# Helices 2 and 3 of a Minibinder Against a Response Regulator Receiver Domain

The target was a response regulator receiver protein from Alphaproteobacteria, and the sequence shown may be one domain of it. Receiver domains of this family typically take up a phosphoryl group on a conserved aspartate as part of bacterial signalling.

Target sequence: MPEPLERILYLEDVQAIADLAVMALEDIAGFQVRHADRGAKALASLDSFRPQLCLFDVMVPDMDGPETLRQIRATAGHAGMPAIFITAKAQAHEQEKYAHMDILGVIAKPFDPISLGDTIREMWAKAGLGA

The binder was a minibinder of 88 residues.

Starting binder sequence: EEEEEEEEVEEELEAASDEFESPEEFETYKEQLRAMLAFKRTYKRYRRSGGDSELRRELKRHLRRINRLLRRLMEMRKERRRERERRR

The two are predicted to dock like this:
């Protein structure tokens, strides 16, 4: 049975962007969101939050989004963690850059708060993870 | 209710004030939070109305303001990064 998407781990270091995204994901789209402003905090949230999807900004200080995803997937039980990257550079060559990481897709910034959740649900469904 | 929501914004602003390196950046962030509050209030009314077209247009106006403020924040952050990289 496909699993409905409910819990999203969100990595974003810019508070103003995170505030907008959390409003879009929680208040508009109805997801449960755990926001982390650094990769280490995202990793620390795995047991308590048990995310179904990682929504990660690529450019985050210290440990960037791709490295954070790699470390999450190296954690027992999370090898296949679904992920979507958010980036200001959503051009075709940026998507090719991450093709080896088996992600669901890339979302360009700035995103539309009204449609962000629908975009994520479409990617989730296309991957065969939900109805 | 509106007074409680505005008070809640002020509390978040006080908690966030130390995270900004410039007064101009902090003021812009405060404006963005206020615009987001207005968007949320309008969104609640829009949902209750079943999708009223005038409220939808109001949502778009708030969203344009939010996006303009966010672009200013990002430009100010980029300029600070460039200035740090040029200092040596």
């Amino acid at each position: 049975m496909p699993e409905p998407l409910e819990r999203i781990l969100y990595l974003e270091d810019v508070q103003a962007i995170a505030d907008l995204a959390v409003m879009a994901l929680e208040d508009i789209a109805g997801f449960q969101v755990r926001h982390a402003d650094r990769g280490a905090k995202a990793l620390a949230s795995l047991d308590s939050f048990r995310p179904q999807l990682c929504l990660f900004d690529v450019m985050v200080p210290d440990m960037d989004g791709p490295e954070t995803l790699r470390q999450i997937r190296a954690t027992a039980g999370h090898a296949g963690m679904p992920a979507i990257f958010i980036t200001a550079k959503a051009q075709a060559h940026e998507q090719e850059k991450y093709a080896h990481m088996d992600i669901l897709g890339v979302i360009a910034k700035p995103f539309d708060p009204i449609s962000l959740g629908d975009t994520i649900r479409e990617m989730w469904a296309k991957a065969g993870l939900g109805a | 209710e509106e007074e409680e929501e505005e008070e809640e914004v002020e509390e978040e602003l006080e908690a966030a004030s130390d995270e900004f390196e410039s007064p101009e950046e902090f003021e812009t962030y405060k404006e963005q939070l206020r615009a987001m509050l207005a968007f949320k209030r309008t969104y609640k009314r829009y949902r209750r109305s079943g999708g009223d077209s005038e409220l939808r247009r109001e949502l778009k106006r708030h969203l344009r303001r939010i996006n303009r403020l966010l672009r200013r924040l990002m430009e100010m952050r980029k300029e600070r990064r460039r200035e740090r990289e040029r200092r040596r």

No laboratory measurement stands behind what follows: the structures and the outcomes alike were computed.

## The site and the binder helices that faced it

The target's site combined a helical face, formed by Q15, A16, I17, D19, L20, M23, D27 and I28, with nearby loop residues D13, V14, P113 and I114. Much of this surface was apolar, but D19 and D27 placed negative charge within it. A binder therefore had to cover greasy side chains while giving the acids suitable partners.

In the starting model, binder helix 2 ran along the target's helical face, and binder helix 3 reached A16, I17, L20, V14 and P113. Each variant below was built from the working design, meaning the best design up to that point.

## Helix 2 beside A16 and D19

The first variant made one replacement in binder helix 2, Y29V. Computed binding went down sharply, and the starting design remained the working design. Y29 had packed against target A16 and hydrogen-bonded to target D19. The model gave no dependable placement for V29, so its new contacts could not be read. A likely reason for the drop was that valine is smaller than tyrosine and has no polar group with which to hydrogen-bond to D19.

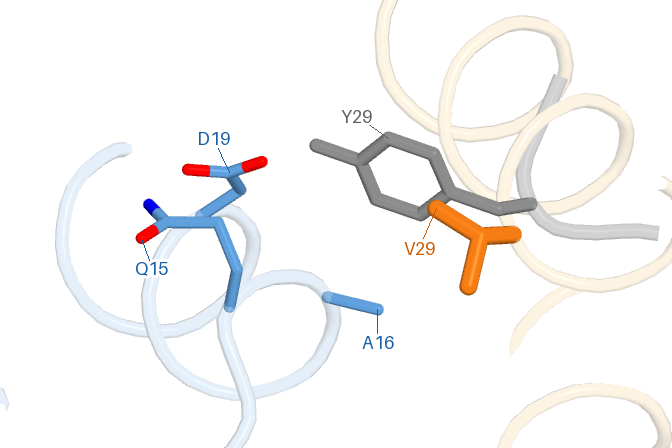
Y29V, with the old side chain in gray, the new one in orange, and target residues Q15, A16 and D19 in blue. Throughout, dashed lines are the polar contacts of just the one model drawn; some don't hold up in repeat predictions, and the text doesn't count them.

The next variant joined S17A in helix 1, Q32F in helix 2 and K78R in helix 3. It scored above the starting design, so all three replacements were carried forward. Binder Q32 had packed on target A16, and its side chain had hydrogen-bonded to the A16 backbone. F32 kept the packing but gave up that hydrogen bond. Positions 17 and 78 had no steady target contact before or after. The aromatic ring may have suited the apolar surface at A16, but the whole pose shifted and the three replacements came together, so the gain could not be assigned to any one of them.

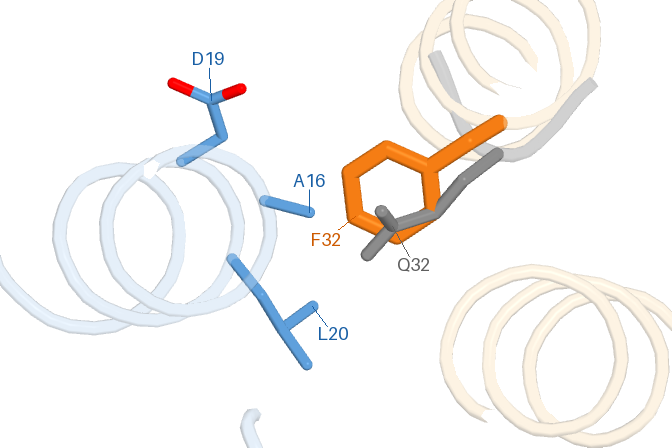
Q32F, shown with target residues A16, D19 and L20.

## From the middle of helix 2 to D27 and I28

From the new working design, a variant combined K40R and Y43D in helix 2 with M74G in helix 3. The modelled interface deteriorated severely, and none of the three was kept. K40 had packed on target M23 and formed a salt bridge with target D27, Y43 had packed on I28, and M74 had covered V14 and I17. None of the new side chains could be placed with confidence. The variant put an acid where Y43 had met apolar I28 and removed the whole M74 side chain, either of which could have been costly. Arginine kept the positive charge of K40, so the result did not show that arginine itself was unsuitable.

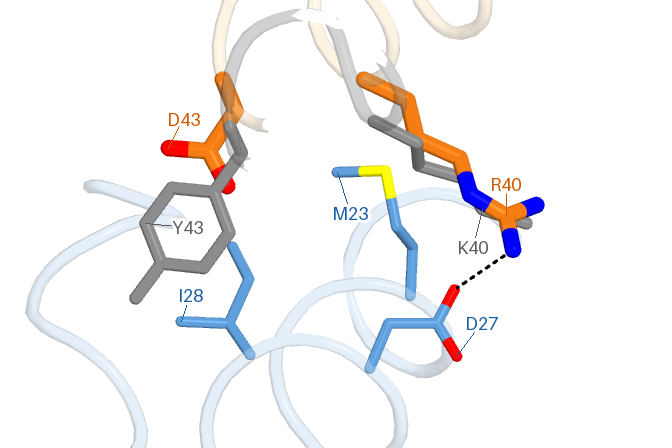
K40R and Y43D, shown with target residues M23, D27 and I28.

The following variant tested M36L alone, near the middle of helix 2. Computed binding went up, and L36 joined the working design. M36 had packed on target D19, L20 and M23, and L36 packed on the same three residues. Both side chains are apolar, which suited L20 and M23, but the unchanged contact list did not explain why leucine scored better.

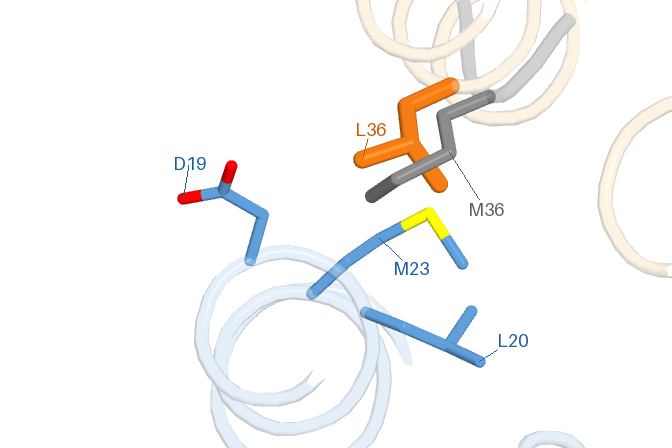
M36L, shown with target residues D19, L20 and M23.

Another variant brought together F32N, L33Q and Y43N, all in helix 2. It scored far below the working design and was set aside. F32 had packed on target A16, L33 on D19 and Y43 on I28, while the replacements had no reliable modelled positions. The likely problem was that three largely apolar side chains became polar amides at once, though their separate costs remained unknown.

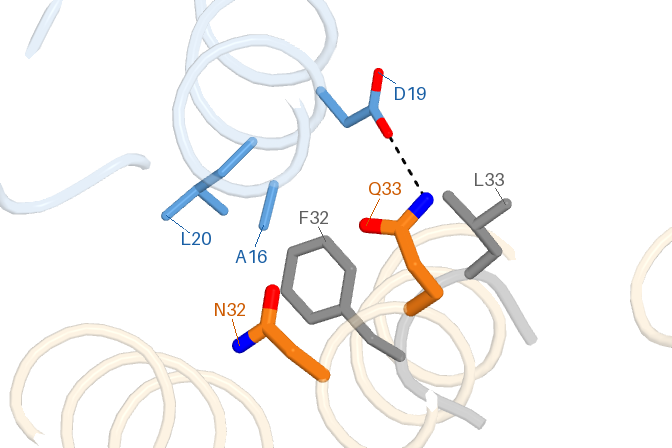
F32N and L33Q, shown with target residues A16, D19 and L20.

A further variant carried F39M and K40E in helix 2 and L70F in helix 3. The modelled interface became much worse, and the working design stayed as it was. F39 had packed on target M23, I28 and I114. K40 had packed on M23 and D27 and held a salt bridge with D27, while L70 had packed on A16. No trustworthy pose was available for the new side chains. K40E offered the clearest inference, since it set a negative charge where a positive one had paired with D27, but the other two replacements may also have contributed.

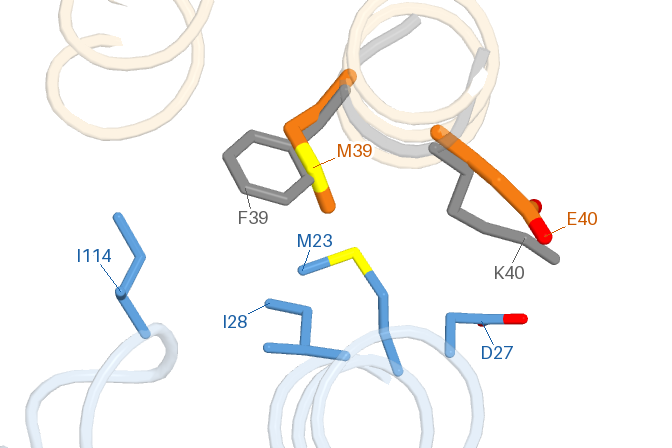
F39M and K40E, laid onto the earlier design's pose, with target residues M23, D27, I28 and I114.

The variant after that combined F32I and R47N in helix 2 with L70F in helix 3. Its predicted binding was far weaker, and the replacements were dropped. F32 and L70 had both packed on target A16, while R47 had made only marginal contact with I28. The new arrangement could not be modelled confidently. F32I and L70F kept apolar character but changed side-chain size and shape, so a poorer fit around A16 was possible. The group did not reveal which replacement mattered most.

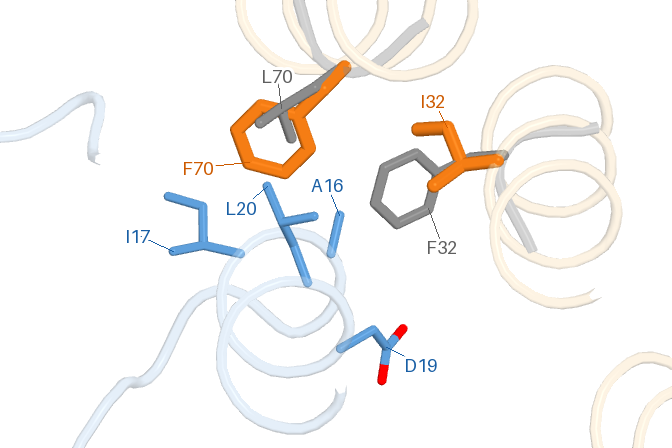
L70F and F32I, laid onto the earlier design's pose, with target residues A16, I17, D19 and L20.

## Helix 3 and the residues behind the contact face

L73A, in helix 3, was then tried alone. Computed binding dropped steeply, and L73 was retained. L73 had only grazed target A16, and A73 had no steady target contact. Elsewhere, binder Y29 gained packing on Q15, while binder F39 lost its packing on I28. Alanine is much smaller than leucine, but the slight direct contact at this position did not account for so large a drop.

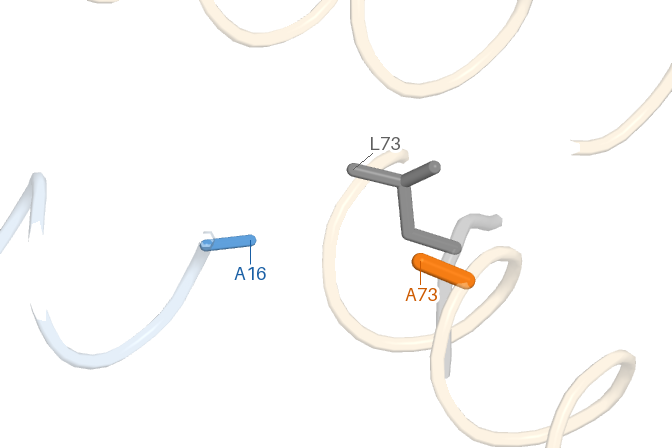
L73A, shown with target residue A16.

P23E, at the modelled start of helix 2, was also tested alone. The score was essentially level with that of the working design, and P23 was kept. Neither proline nor glutamate had a steady target contact, which fitted the lack of a clear effect.

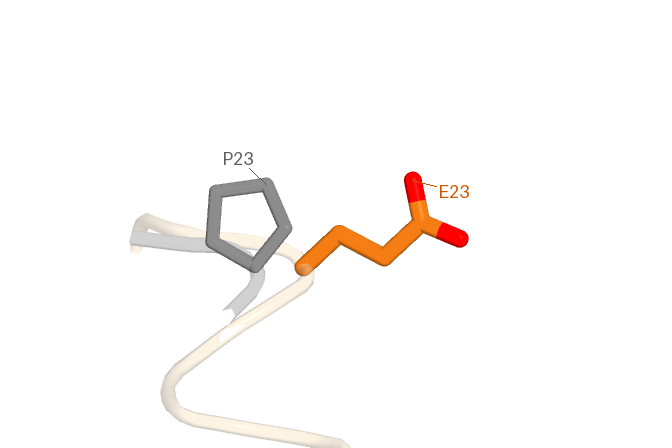
P23E, where no target residue was close enough to be drawn.

Three contact positions changed together in the next variant: F39K and K40Y in helix 2, and L70V in helix 3. The modelled interface deteriorated greatly, and the working design did not change. F39 had covered target M23, I28 and I114, K40 had held its salt bridge with D27, and L70 had packed on A16. The replacements had no confident modelled positions. A plausible reason was that the variant placed a charge in an apolar contact and removed the charge facing D27, although L70V could not be excluded as a contributor.

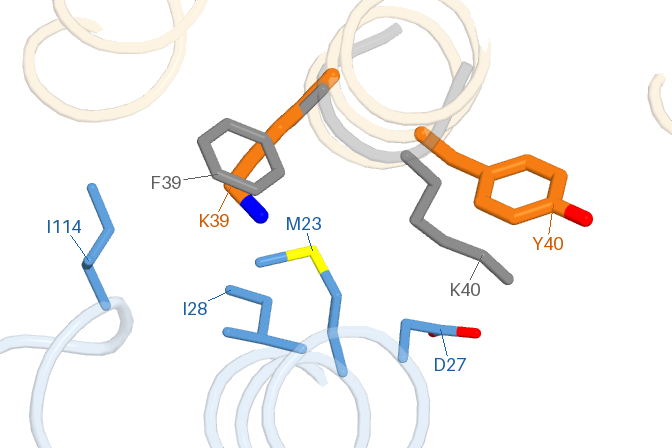
F39K and K40Y, laid onto the earlier design's pose, with target residues M23, D27, I28 and I114.

Y29K and L36I in helix 2 were next joined with I66F in helix 3. This variant scored far below the working design, and all three were rejected. Y29 had packed on target A16 and hydrogen-bonded to D19, L36 had packed on D19, L20 and M23, and I66 had lightly touched L20. No new contact could be assigned reliably. Lysine could in principle have paired with acidic D19, but it lacked the aromatic ring that had lain against A16. Whether that loss, L36I or I66F did the most harm was unresolved.

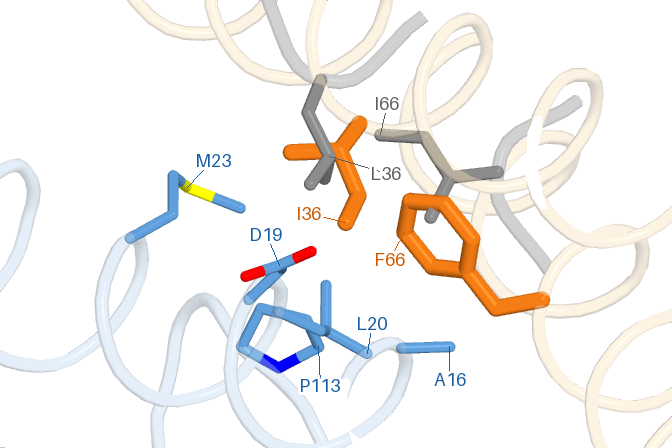
L36I and I66F, shown with target residues A16, D19, L20, M23 and P113.

## The ends of the interface, from V14 to D27

M74T, in helix 3, was tested by itself. Computed binding went down clearly, though not as drastically as in many other variants, and M74 stayed. M74 had packed on target V14 and I17, whereas T74 had no steady target contact. Threonine is shorter and more polar, so it probably covered this apolar pair poorly.

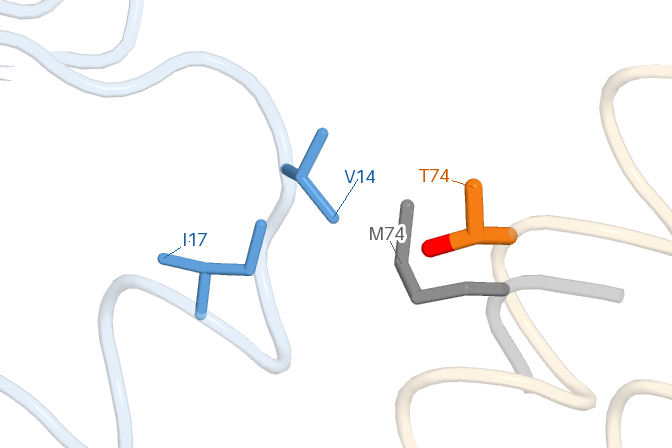
M74T, shown with target residues V14 and I17.

K40N, in helix 2, was likewise tried alone. The modelled interface deteriorated sharply, and K40 was retained. K40 had packed on target M23 and D27 and formed a salt bridge with D27. N40 still packed on M23 and made a hydrogen bond to D27, but neutral asparagine could not replace the charge pairing. Binder F39 also gained packing on P113 and lost it on I28. The loss of positive charge beside D27 was the likeliest direct cause.

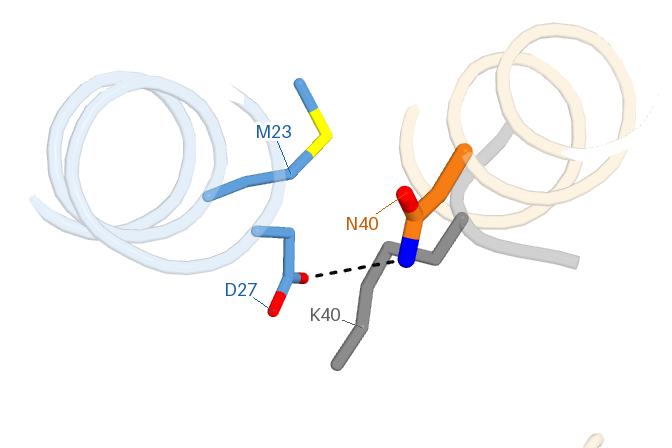
K40N, shown with target residues M23 and D27.

## Several helix 2 contacts together

One variant changed F32H, F39L and Y43G together, all in helix 2. Its score fell far below that of the working design, which was left unaltered. H32 still packed on target A16, and its side chain gained a hydrogen bond to the A16 backbone. L39, however, only brushed L20 and M23, where F39 had packed on M23, I28 and I114, and G43 kept just a faint contact with D27 and I28. Binder K44 and Y46 gained packing on D27 and I28 respectively, and the R47 side chain gained a hydrogen bond to the D27 backbone. Meanwhile, Y29 lost its packing on A16 and K40 its salt bridge with D27. The smaller side chains at 39 and 43 probably left less apolar cover, and the new polar contacts did not make up for the combined losses.

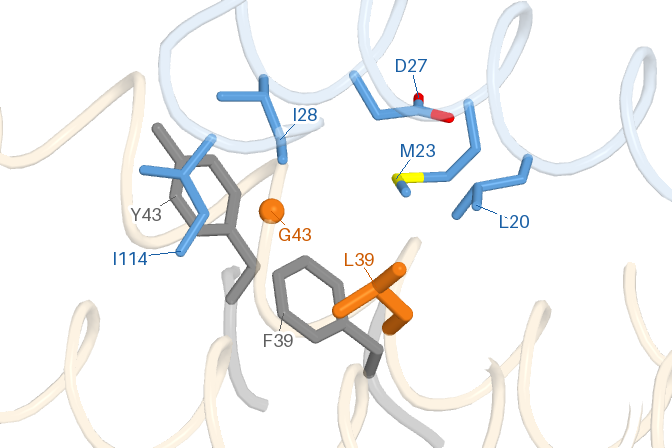
F39L and Y43G, shown with target residues L20, M23, D27, I28 and I114.

Another variant joined Y29W, L33A and Y43F in helix 2. Predicted binding again fell heavily, and none of these replacements was kept. W29 only skimmed target D19, losing both Y29's packing on A16 and its hydrogen bond to D19. A33 lost the D19 packing made by L33, while F43 still packed on I28. The changes at 29 and 33 were therefore the more likely sources of the loss, but the variant did not separate them.

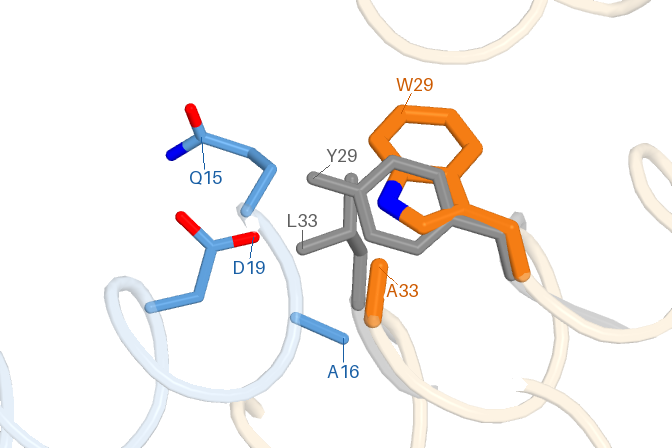
Y29W and L33A, shown with target residues Q15, A16 and D19.

## Helix 3 over A16 and I17

L70E placed an acid in helix 3. Computed binding went down markedly, and L70 was retained. L70 had packed on target A16, while E70 packed on I17 instead. A charged side chain was probably a poor match for this apolar surface.

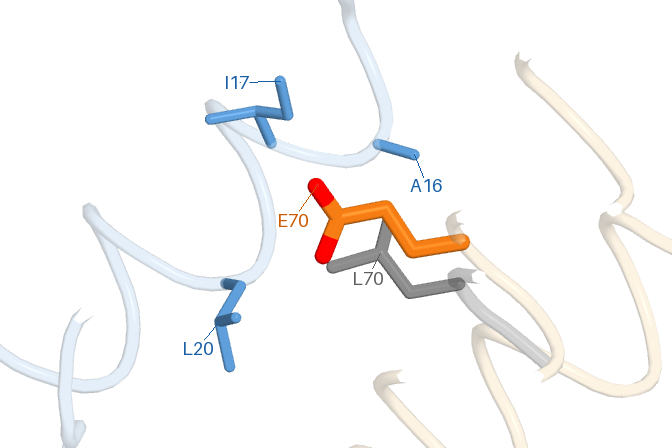
L70E, shown with target residues A16, I17 and L20.

L70Y was tested at the same position, again alone. The modelled interface was much worse than before, and leucine remained. L70 had packed on A16, but Y70 had no dependable modelled position. Tyrosine is larger than leucine and carries a polar hydroxyl, so poor accommodation was a reasonable inference, though not one the contacts could confirm.

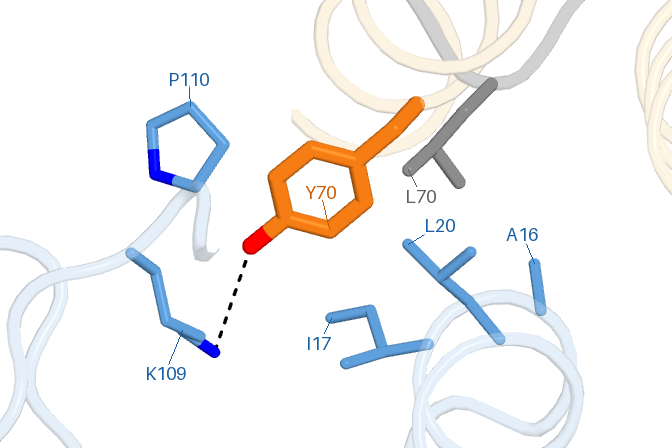
L70Y, shown with target residues A16, I17, L20, K109 and P110.

## The finished interface

The overall best design was the one that carried S17A, Q32F, K78R and M36L. It scored far above the starting design, and its modelled interface was confident.

Final binder sequence: EEEEEEEEVEEELEAAADEFESPEEFETYKEFLRALLAFKRTYKRYRRSGGDSELRRELKRHLRRINRLLRRLMEMRRERRRERERRR

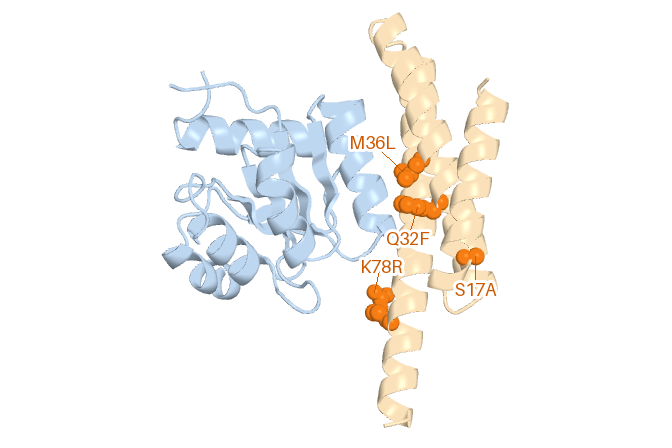
The whole final complex, with the target in pale blue, the binder in pale orange, and the side chains that differ from the start as orange spheres.

## What this target wanted from a binder

The predictions favored a largely apolar helix 2 with a few well-placed polar groups. Y29 combined aromatic packing on target A16 with a hydrogen bond to D19, and valine alone did not replace it. Lysine and tryptophan also appeared only in losing variants, but alongside other changes. Position 40 called for a positive charge facing D27: neutral asparagine was much worse by itself, while arginine was never isolated.

Leucine was favored at 36, where it covered D19, L20 and M23. Phenylalanine belonged to the best design at 32 and 39, packing on A16 at the first and on M23, I28 and I114 at the second. Its separate value at either position remained unproven. L33 and Y43 completed this face, but their replacements were tested only in groups.

On helix 3, the predictions favored leucine at 70, with glutamate and tyrosine each much worse alone, and methionine at 74 to cover V14 and I17. L73 also deserved to be kept, despite its slight target contact. The patterns to avoid were the loss of positive charge beside D27, an acid at position 70, and a short polar side chain at position 74.